Biochemist: The target is a carboxypeptidase regulatory-like domain-containing protein from Nippostrongylus brasiliensis, possibly just one domain of it.

Target sequence: MIIGVLGVLLTLQPITAKSVTGTLMCGDKPYPNAKVQLEGTDSMLLWHHISQLTMSDASGKFSVTFDRVPANSMYLSVTHKCNYHGECVLSRAHYFDLKEASAKDSLSVTLDLADDSLGAESCD

Starting minibinder sequence: MEAEEVLYALKNAPPKERLRAVFYGMYMLFKLEKAKKEGYPEAERLMKEIEEEIRRVKEIMRR

Backbone model:
């Protein structure tokens, strides 16, 4: 493919790949293998995925990329079993300030999944 | 806006949309708490309604 010279005219235009990175904790320990995906709405409750699905790694870290900020809401959807002993999973959302997300190329967040008040049990 | 739409979603979400309705409800509570501090007269009533519907939906989801 093109190597290193592409776009004196076209590829020097910014490809505005924005990102959310972060670390998931379960109390004092990093939490691996949580499912992480950005979602959002442009109006009312018409939601959609805005990033690919990924998993937190052994250090609890994740990274997702996206191209644009939705008009109404943007949140990180996290599915996990931190401190959970039932037959399903726990899912939570972390909402972003849309002005900040629009202004920055990268957002960073650390979430403690042991904070049960921020999520709900989900039996898919 | 939004608060009434969230209440509608909590009351009417089909099973596979209930988790997202709960997410919207919790976010709306955060926004309404700020509105209450700014003196919006309907904020507390709406918060109570949304809290009740969230509780109801969570109970349904546990079954």
């Amino acid at each position: 493919m093109i190597i290193g010279v592409l776009g004196v005219l076209l590829t020097l235009q910014p490809i505005t790949a924005k990102s959310v990175t972060g670390t998931l904790m379960c109390g004092d320990k990093p939490y691996p293998n949580a499912k992480v995906q950005l979602e959002g709405t442009d109006s009312m409750l018409l939601w959609h995925h805005i990033s690919q699905l990924t998993m937190s790694d052994a250090s609890g870290k994740f990274s997702v990329t996206f191209d644009r900020v939705p008009a109404n809401s943007m949140y990180l959807s996290v599915t996990h079993k931190c401190n959970y002993h039932g037959e399903c999973v726990l899912s939570r959302a972390h909402y972003f300030d849309l002005k900040e997300a629009s202004a920055k190329d990268s957002l960073s967040v650390t979430l403690d999944l042991a904070d049960d008040s921020l999520g709900a049990e989900s039996c898919d | 806006m939004e608060a009434e739409e969230v209440l509608y979603a909590l009351k009417n979400a089909p099973p596979k949309e209930r988790l997202r309705a709960v997410f919207y409800g919790m976010y709306m509570l955060f926004k309404l708490e700020k509105a209450k501090k700014e003196g919006y007269p309907e904020a507390e009533r709406l918060m109570k309604e949304i809290e009740e519907e969230i509780r109801r939906v969570k109970e349904i989801m546990r079954r």

Structural biologist: All the structures and binding outcomes here are computed predictions, not measurements.

Biochemist: The first candidate is E17V/R20E/F23H, in the binder's second helix. What do the original residues touch?

Structural biologist: E17 hydrogen-bonds to the target's W47, R20 rests against W47 and forms a salt bridge with E39, and F23 nestles among Y75, S91, R92, A93 and Y95. Predicted binding is weaker, with no reliable pose. Placing a glutamate opposite E39 may cause repulsion, though any of the substitutions could contribute.

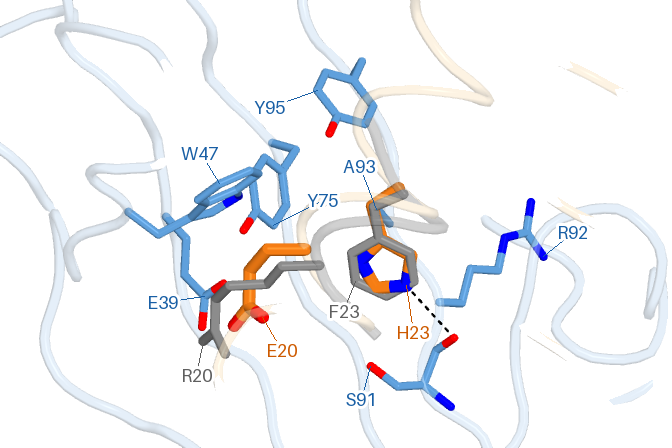
F23H and R20E near target E39, W47, Y75 and Y95, with old side chains gray, new ones orange and target residues blue. Here and below, any dashes link polar atoms that lie close in one sampled model; the description keeps to bonds found in a majority of the models.

Biochemist: What about M26Y, in the same helix?

Structural biologist: M26 lies against the target's L118. Predicted binding is essentially unchanged. The tyrosine keeps that contact and reaches G119, hydrogen-bonding to its backbone, while binder E2 meets target M44. These additions bring no clear benefit, so the starting design remains the running best.

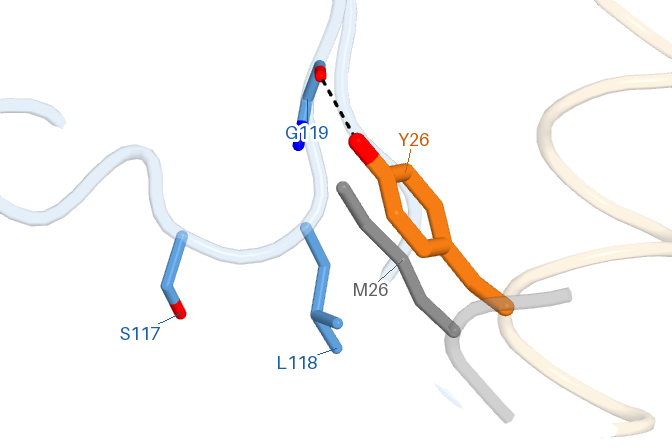
M26Y beside target S117, L118 and G119.

Biochemist: How does L19R/Y27K fare?

Structural biologist: On helix 2, L19 touches the target's S91, and Y27 its Y95. The pair is predicted to impair binding, and the complex cannot be modelled with confidence. Flexible, charged side chains may be poor replacements for a leucine and an aromatic ring here.

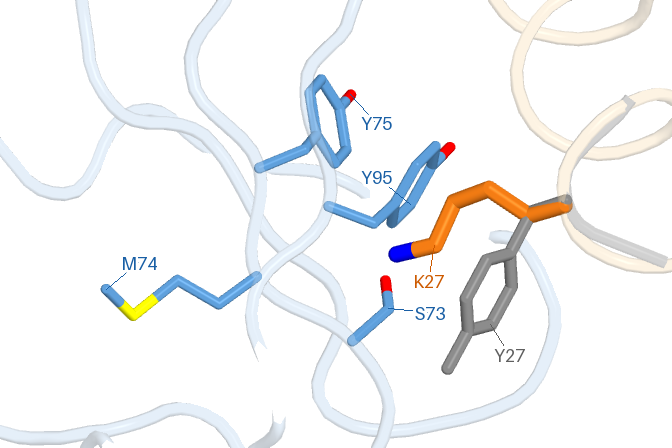
Y27K laid onto the earlier design's pose, near target S73, M74, Y75 and Y95.

Biochemist: And R20L/F23H/Y27R?

Structural biologist: These residues face the target's E39 and W47, its strand surface around Y75, and its Y95, respectively. Predicted binding weakens, and no dependable pose emerges. Leucine cannot form the salt bridge, and both aromatic positions become more polar, but their effects cannot be separated.

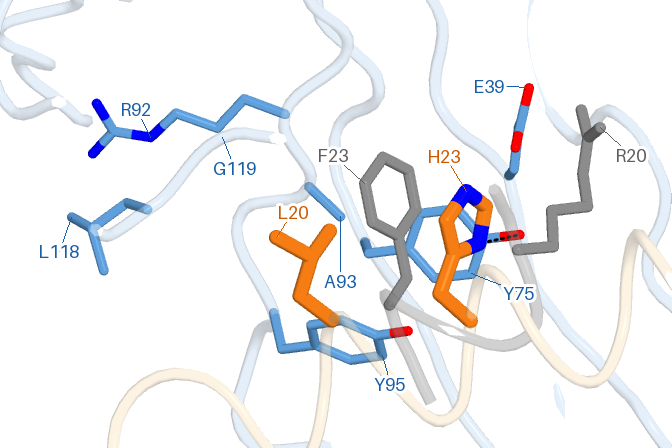
F23H and R20L near target E39, Y75, R92, A93 and Y95.

Biochemist: What happens with E17N/R20Y/F23L?

Structural biologist: E17 and R20 both engage the target's W47, R20 also pairs with E39, and F23 covers the patch around Y75. This candidate is predicted to impair binding, leaving its placement uncertain. Tyrosine lacks arginine's charge, and leucine, although hydrophobic, may cover less of the patch than a flat ring.

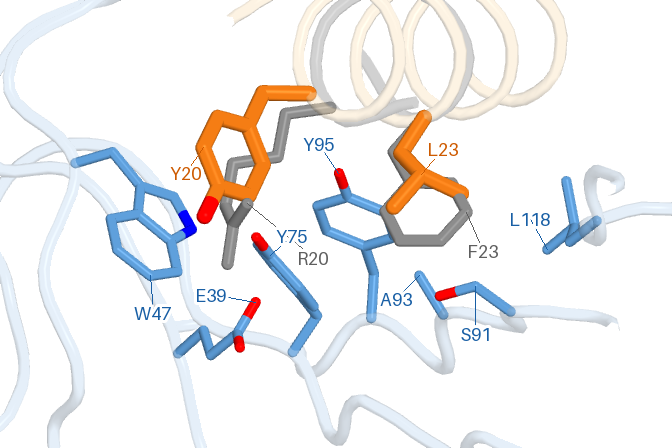
F23L and R20Y near target E39, W47, Y75, S91 and Y95.

Biochemist: Next is L19Y/R20L.

Structural biologist: L19 sits against the target's S91, and R20 against E39 and W47. Predicted binding is weaker, without a trustworthy pose. Losing the charge pair is again a plausible cause, though the bulkier tyrosine might also crowd S91.

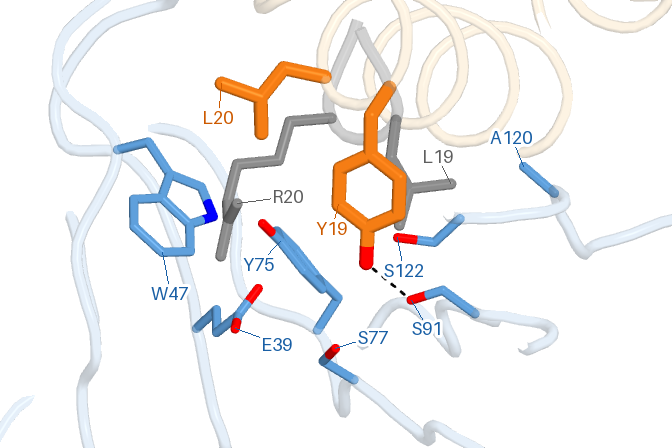
L19Y and R20L near target E39, W47, Y75 and S91.

Biochemist: What does E5Y/R20N/K58W do?

Structural biologist: Besides R20, with its salt bridge to target E39, it replaces E5 on helix 1, which touches target M44, and K58 on helix 3, which touches target A120. The combination is predicted to impair binding, and the binder finds no convincing position. Asparagine is neutral and probably too short to stand in for arginine; the new rings' effects are unknown.

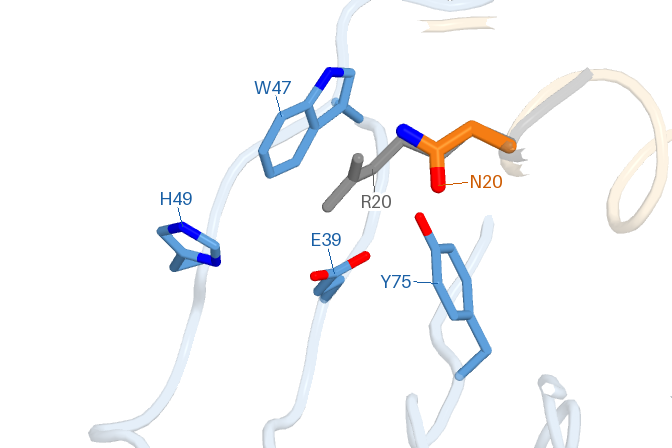
R20N laid onto the earlier design's pose, near target E39, W47, H49 and Y75.

Biochemist: How about E5I/Y27Q/K58I?

Structural biologist: The original residues contact the target's M44, Y95 and A120, respectively. Predicted binding is weaker, and the pose is unresolved even with R20 and F23 intact. Removing the ring at binder position 27 may matter, as may putting beta-branched isoleucines into helices.

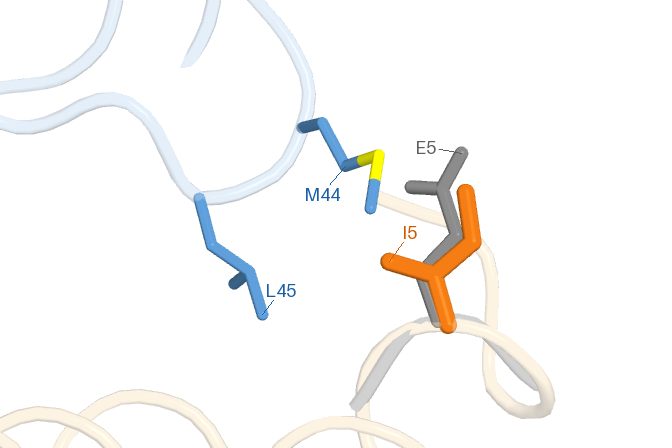
E5I laid onto the earlier design's pose, beside target M44 and L45.

Biochemist: And L19H/Y24P/Y27M?

Structural biologist: L19 meets the target's S91, Y24 its T41 and L45, and Y27 its Y95. These substitutions are predicted to impair binding, with no credible arrangement of the complex. Proline is a natural suspect because it breaks backbone hydrogen bonding in the middle of helix 2, but it is not tested alone.

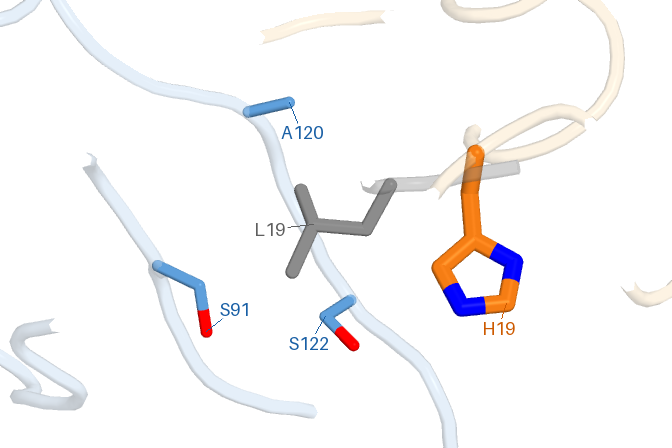
L19H laid onto the earlier design's pose, near target S91, A120 and S122.

Biochemist: What comes of Y27D/R62E?

Structural biologist: Y27 leans on the target's Y95, while R62, at the end of helix 3, only grazes its E121. Predicted binding is weaker, and the pose is uncertain. Aspartate offers little surface to an aromatic neighbor, and the new glutamate may repel E121.

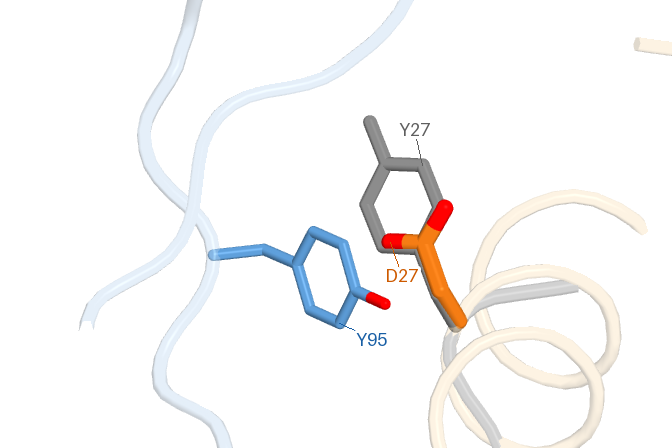
Y27D laid onto the earlier design's pose, beside target Y95.

Biochemist: What about Y24R/M26Y?

Structural biologist: Y24 rests on the target's T41 and L45, and M26 on its L118. This pair is predicted to improve binding and becomes the running best. R24 lies along target M44 and hydrogen-bonds to its backbone, while Y26 again bonds to the backbone of G119. Binder E2 and Y27 also gain contact with M44, and binder E5 with L45.

Since M26Y alone makes little difference, Y24R probably drives the gain, alone or together with it. Arginine's long, hydrogen-donating side chain suits a loop with accessible backbone carbonyls.

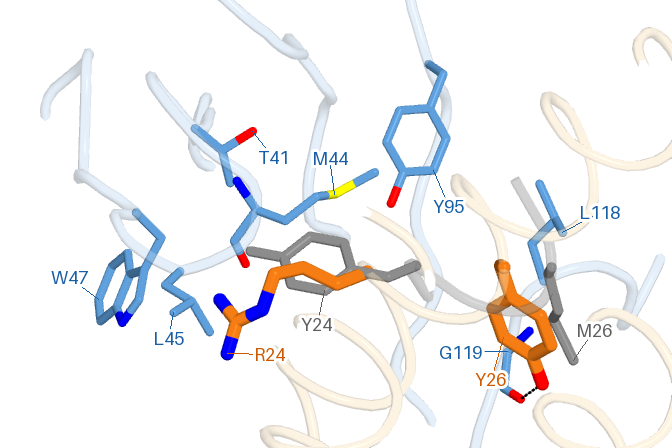
Y24R and M26Y near target T41, M44, L45, L118 and G119.

Biochemist: On that background, what does R20K/Y27Q do?

Structural biologist: R20 still engages the target's E39 and W47. Y27 now touches its M44, S73 and Y95 and hydrogen-bonds to the backbone of N72. Predicted binding is much weaker, with no reliable pose. Lysine keeps the charge but lacks arginine's flat guanidinium group, and glutamine gives up the ring; either loss could be responsible.

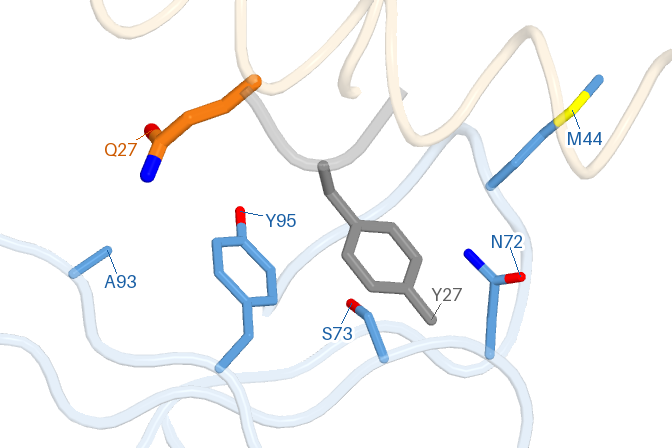
Y27Q near target M44, N72, S73, A93 and Y95.

Biochemist: And E17F/Y26F/M28Y?

Structural biologist: E17 hydrogen-bonds to the target's W47, Y26 contacts L118 and bonds to G119, and M28, also on helix 2, just brushes M44. The trio is predicted to impair binding severely, and the complex is poorly defined. Phenylalanine side chains can make neither hydrogen bond, and a tyrosine at 28 might crowd the M44 loop.

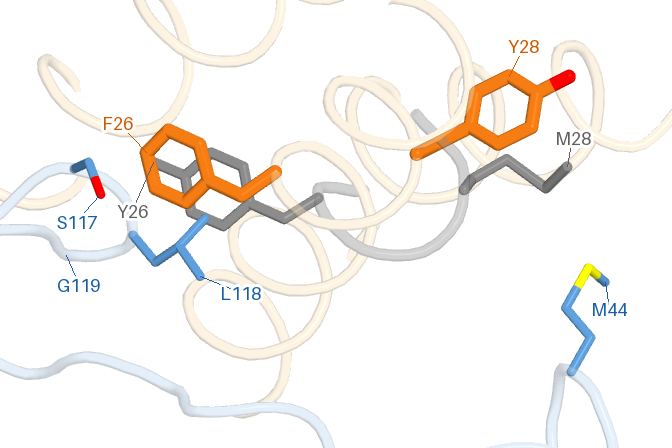
Y26F and M28Y near target M44, S117, L118 and G119.

Biochemist: What happens with Y27F alone?

Structural biologist: Y27 sits among the target's M44, S73 and Y95, bonded to the backbone of N72. Predicted binding is far weaker, and no dependable pose remains. Only the hydroxyl is removed, which suggests that its hydrogen bond matters in this particular design, although that hardly explains so large a drop.

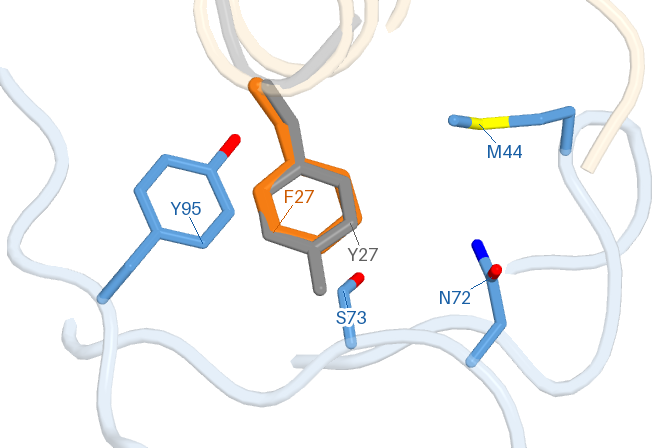
Y27F laid onto the earlier design's pose, near target M44, N72, S73 and Y95.

Biochemist: How does A9V fare, on helix 1?

Structural biologist: A9 touches the target's L45 in the starting design but has no consistent contact in the running best. The substitution is predicted to improve binding greatly and is carried forward. V9 reaches L45, and binder R24 gains a hydrogen bond to that residue's backbone. The larger hydrophobic side chain probably fills a gap against the leucine and helps seat the loop.

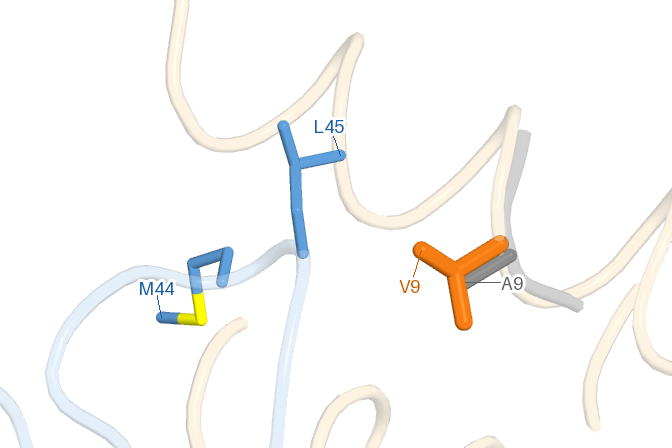
A9V beside target M44 and L45.

Biochemist: What about F23W?

Structural biologist: F23 contacts the target's Y75, S91, R92 and A93, with a backbone hydrogen bond to Y95. Predicted binding becomes much weaker. Tryptophan keeps those interactions and adds S77, but binder E5 and V9 lose target L45, and binder R24 loses target T41. The larger ring may shift the binder away from that loop, so a local gain costs contacts elsewhere.

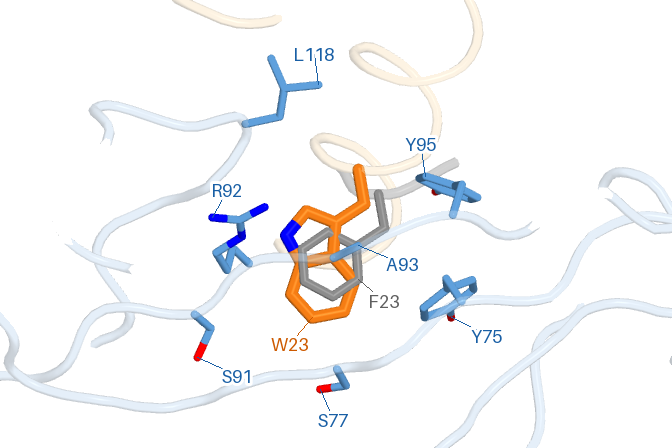
F23W among target Y75, S77, S91, R92, A93 and Y95.

Biochemist: And R20W/R62A?

Structural biologist: R20 pairs with the target's E39 and lies against W47, while R62 now forms a salt bridge with E121. The substitutions are predicted to impair binding sharply, with no convincing placement. Neither replacement can pair with a glutamate, which likely contributes.

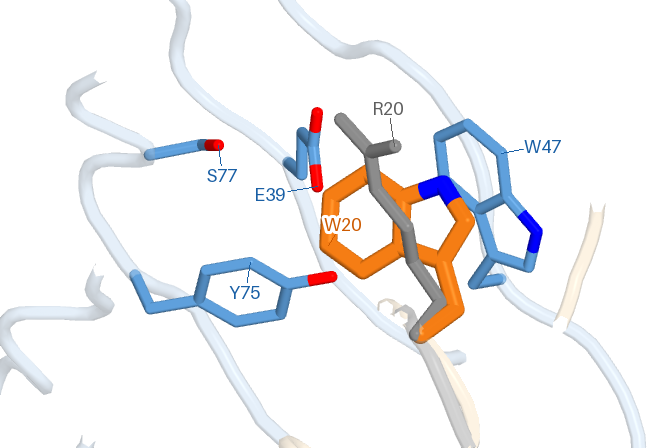
R20W laid onto the earlier design's pose, near target E39, W47, Y75 and S77.

Biochemist: What does F23L/R62I give?

Structural biologist: F23 occupies the target's patch around Y75, and R62 pairs with its E121. Predicted binding is far weaker, and the pose cannot be trusted. Leucine may underfill the patch and isoleucine cannot form the salt bridge, but the blame cannot be divided.

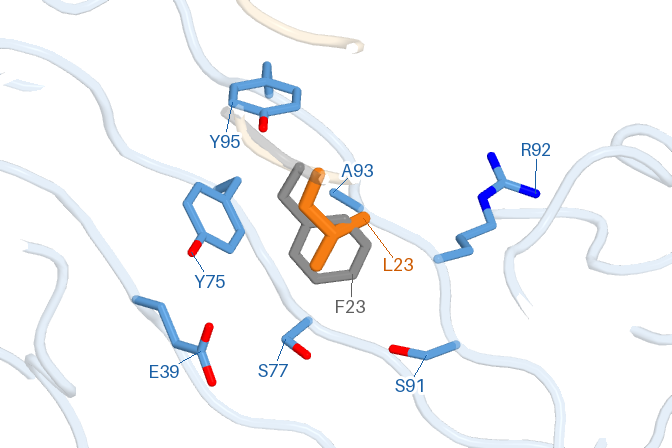
F23L near target Y75, S91, R92, A93 and Y95.

Biochemist: How about R18Y/Y27F/F30M?

Structural biologist: All are on helix 2. R18 and F30 have no consistent target contact, while Y27 touches the target's M44, N72, S73 and Y95 and bonds to the backbone of N72. Predicted binding is stronger, making this the running best. F27 keeps those neighbors without the hydrogen bond, M30 reaches target Y95, and binder M61 gains target A120. Y18 still makes no steady contact.

Flexible methionine may complete the hydrophobic cover around Y95, but no substitution can be credited individually. Y27F alone is predicted to be very damaging before A9V is present, so the hydroxyl's value appears to depend on the surrounding sequence.

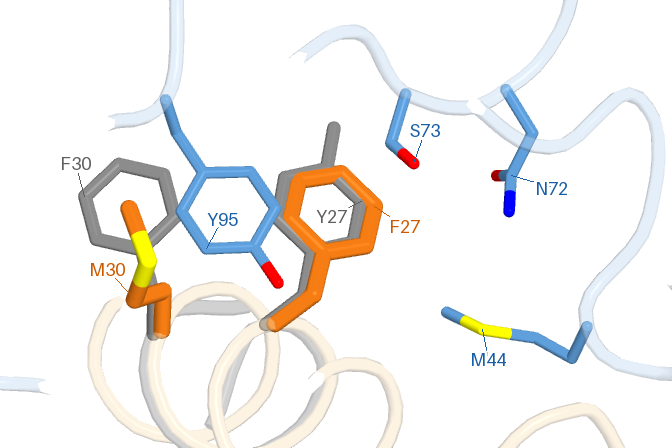
Y27F and F30M near target M44, N72, S73 and Y95.

Biochemist: Which design is best overall?

Structural biologist: The one carrying A9V/R18Y/Y24R/M26Y/Y27F/F30M. Its predicted binding is much stronger than the starting design's, and its interface is modelled with confidence.

Final sequence: MEAEEVLYVLKNAPPKEYLRAVFRGYFMLMKLEKAKKEGYPEAERLMKEIEEEIRRVKEIMRR

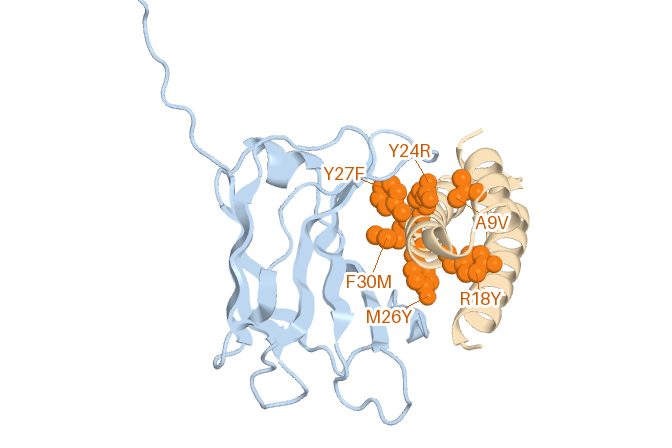
The whole final complex, with the target pale blue, the binder pale orange and side chains that differ from the start as orange spheres.

Biochemist: So what does this target want from a binder?

Structural biologist: The predictions favor an interface centered on helix 2. Binder position 23 suits phenylalanine, against the target's strands around Y75 and A93. Position 20 suits arginine, pairing with target E39 and lying against W47; every candidate replacing it has weaker predicted binding, although all carry other substitutions. Position 27 favors an aromatic ring between target M44 and Y95, with tyrosine or phenylalanine depending on context and M30 alongside in the best design.

The target's M44 and L45 loop appears to reward hydrophobic contact from binder V9, the clearest single gain, and backbone hydrogen bonds from binder R24. Around the edges, the best design keeps E17 by target W47, L19 by S91, Y26 by G119, K58 and M61 by A120, and R62 paired with E121, though none is shown to be essential alone.

The predictions argue against tryptophan at binder position 23 and, less directly, against smaller residues there, charged or polar replacements for the ring at 27, acids facing target E39 or E121, and proline within helix 2. They favor side chains that fill a gap while preserving the contacts around them.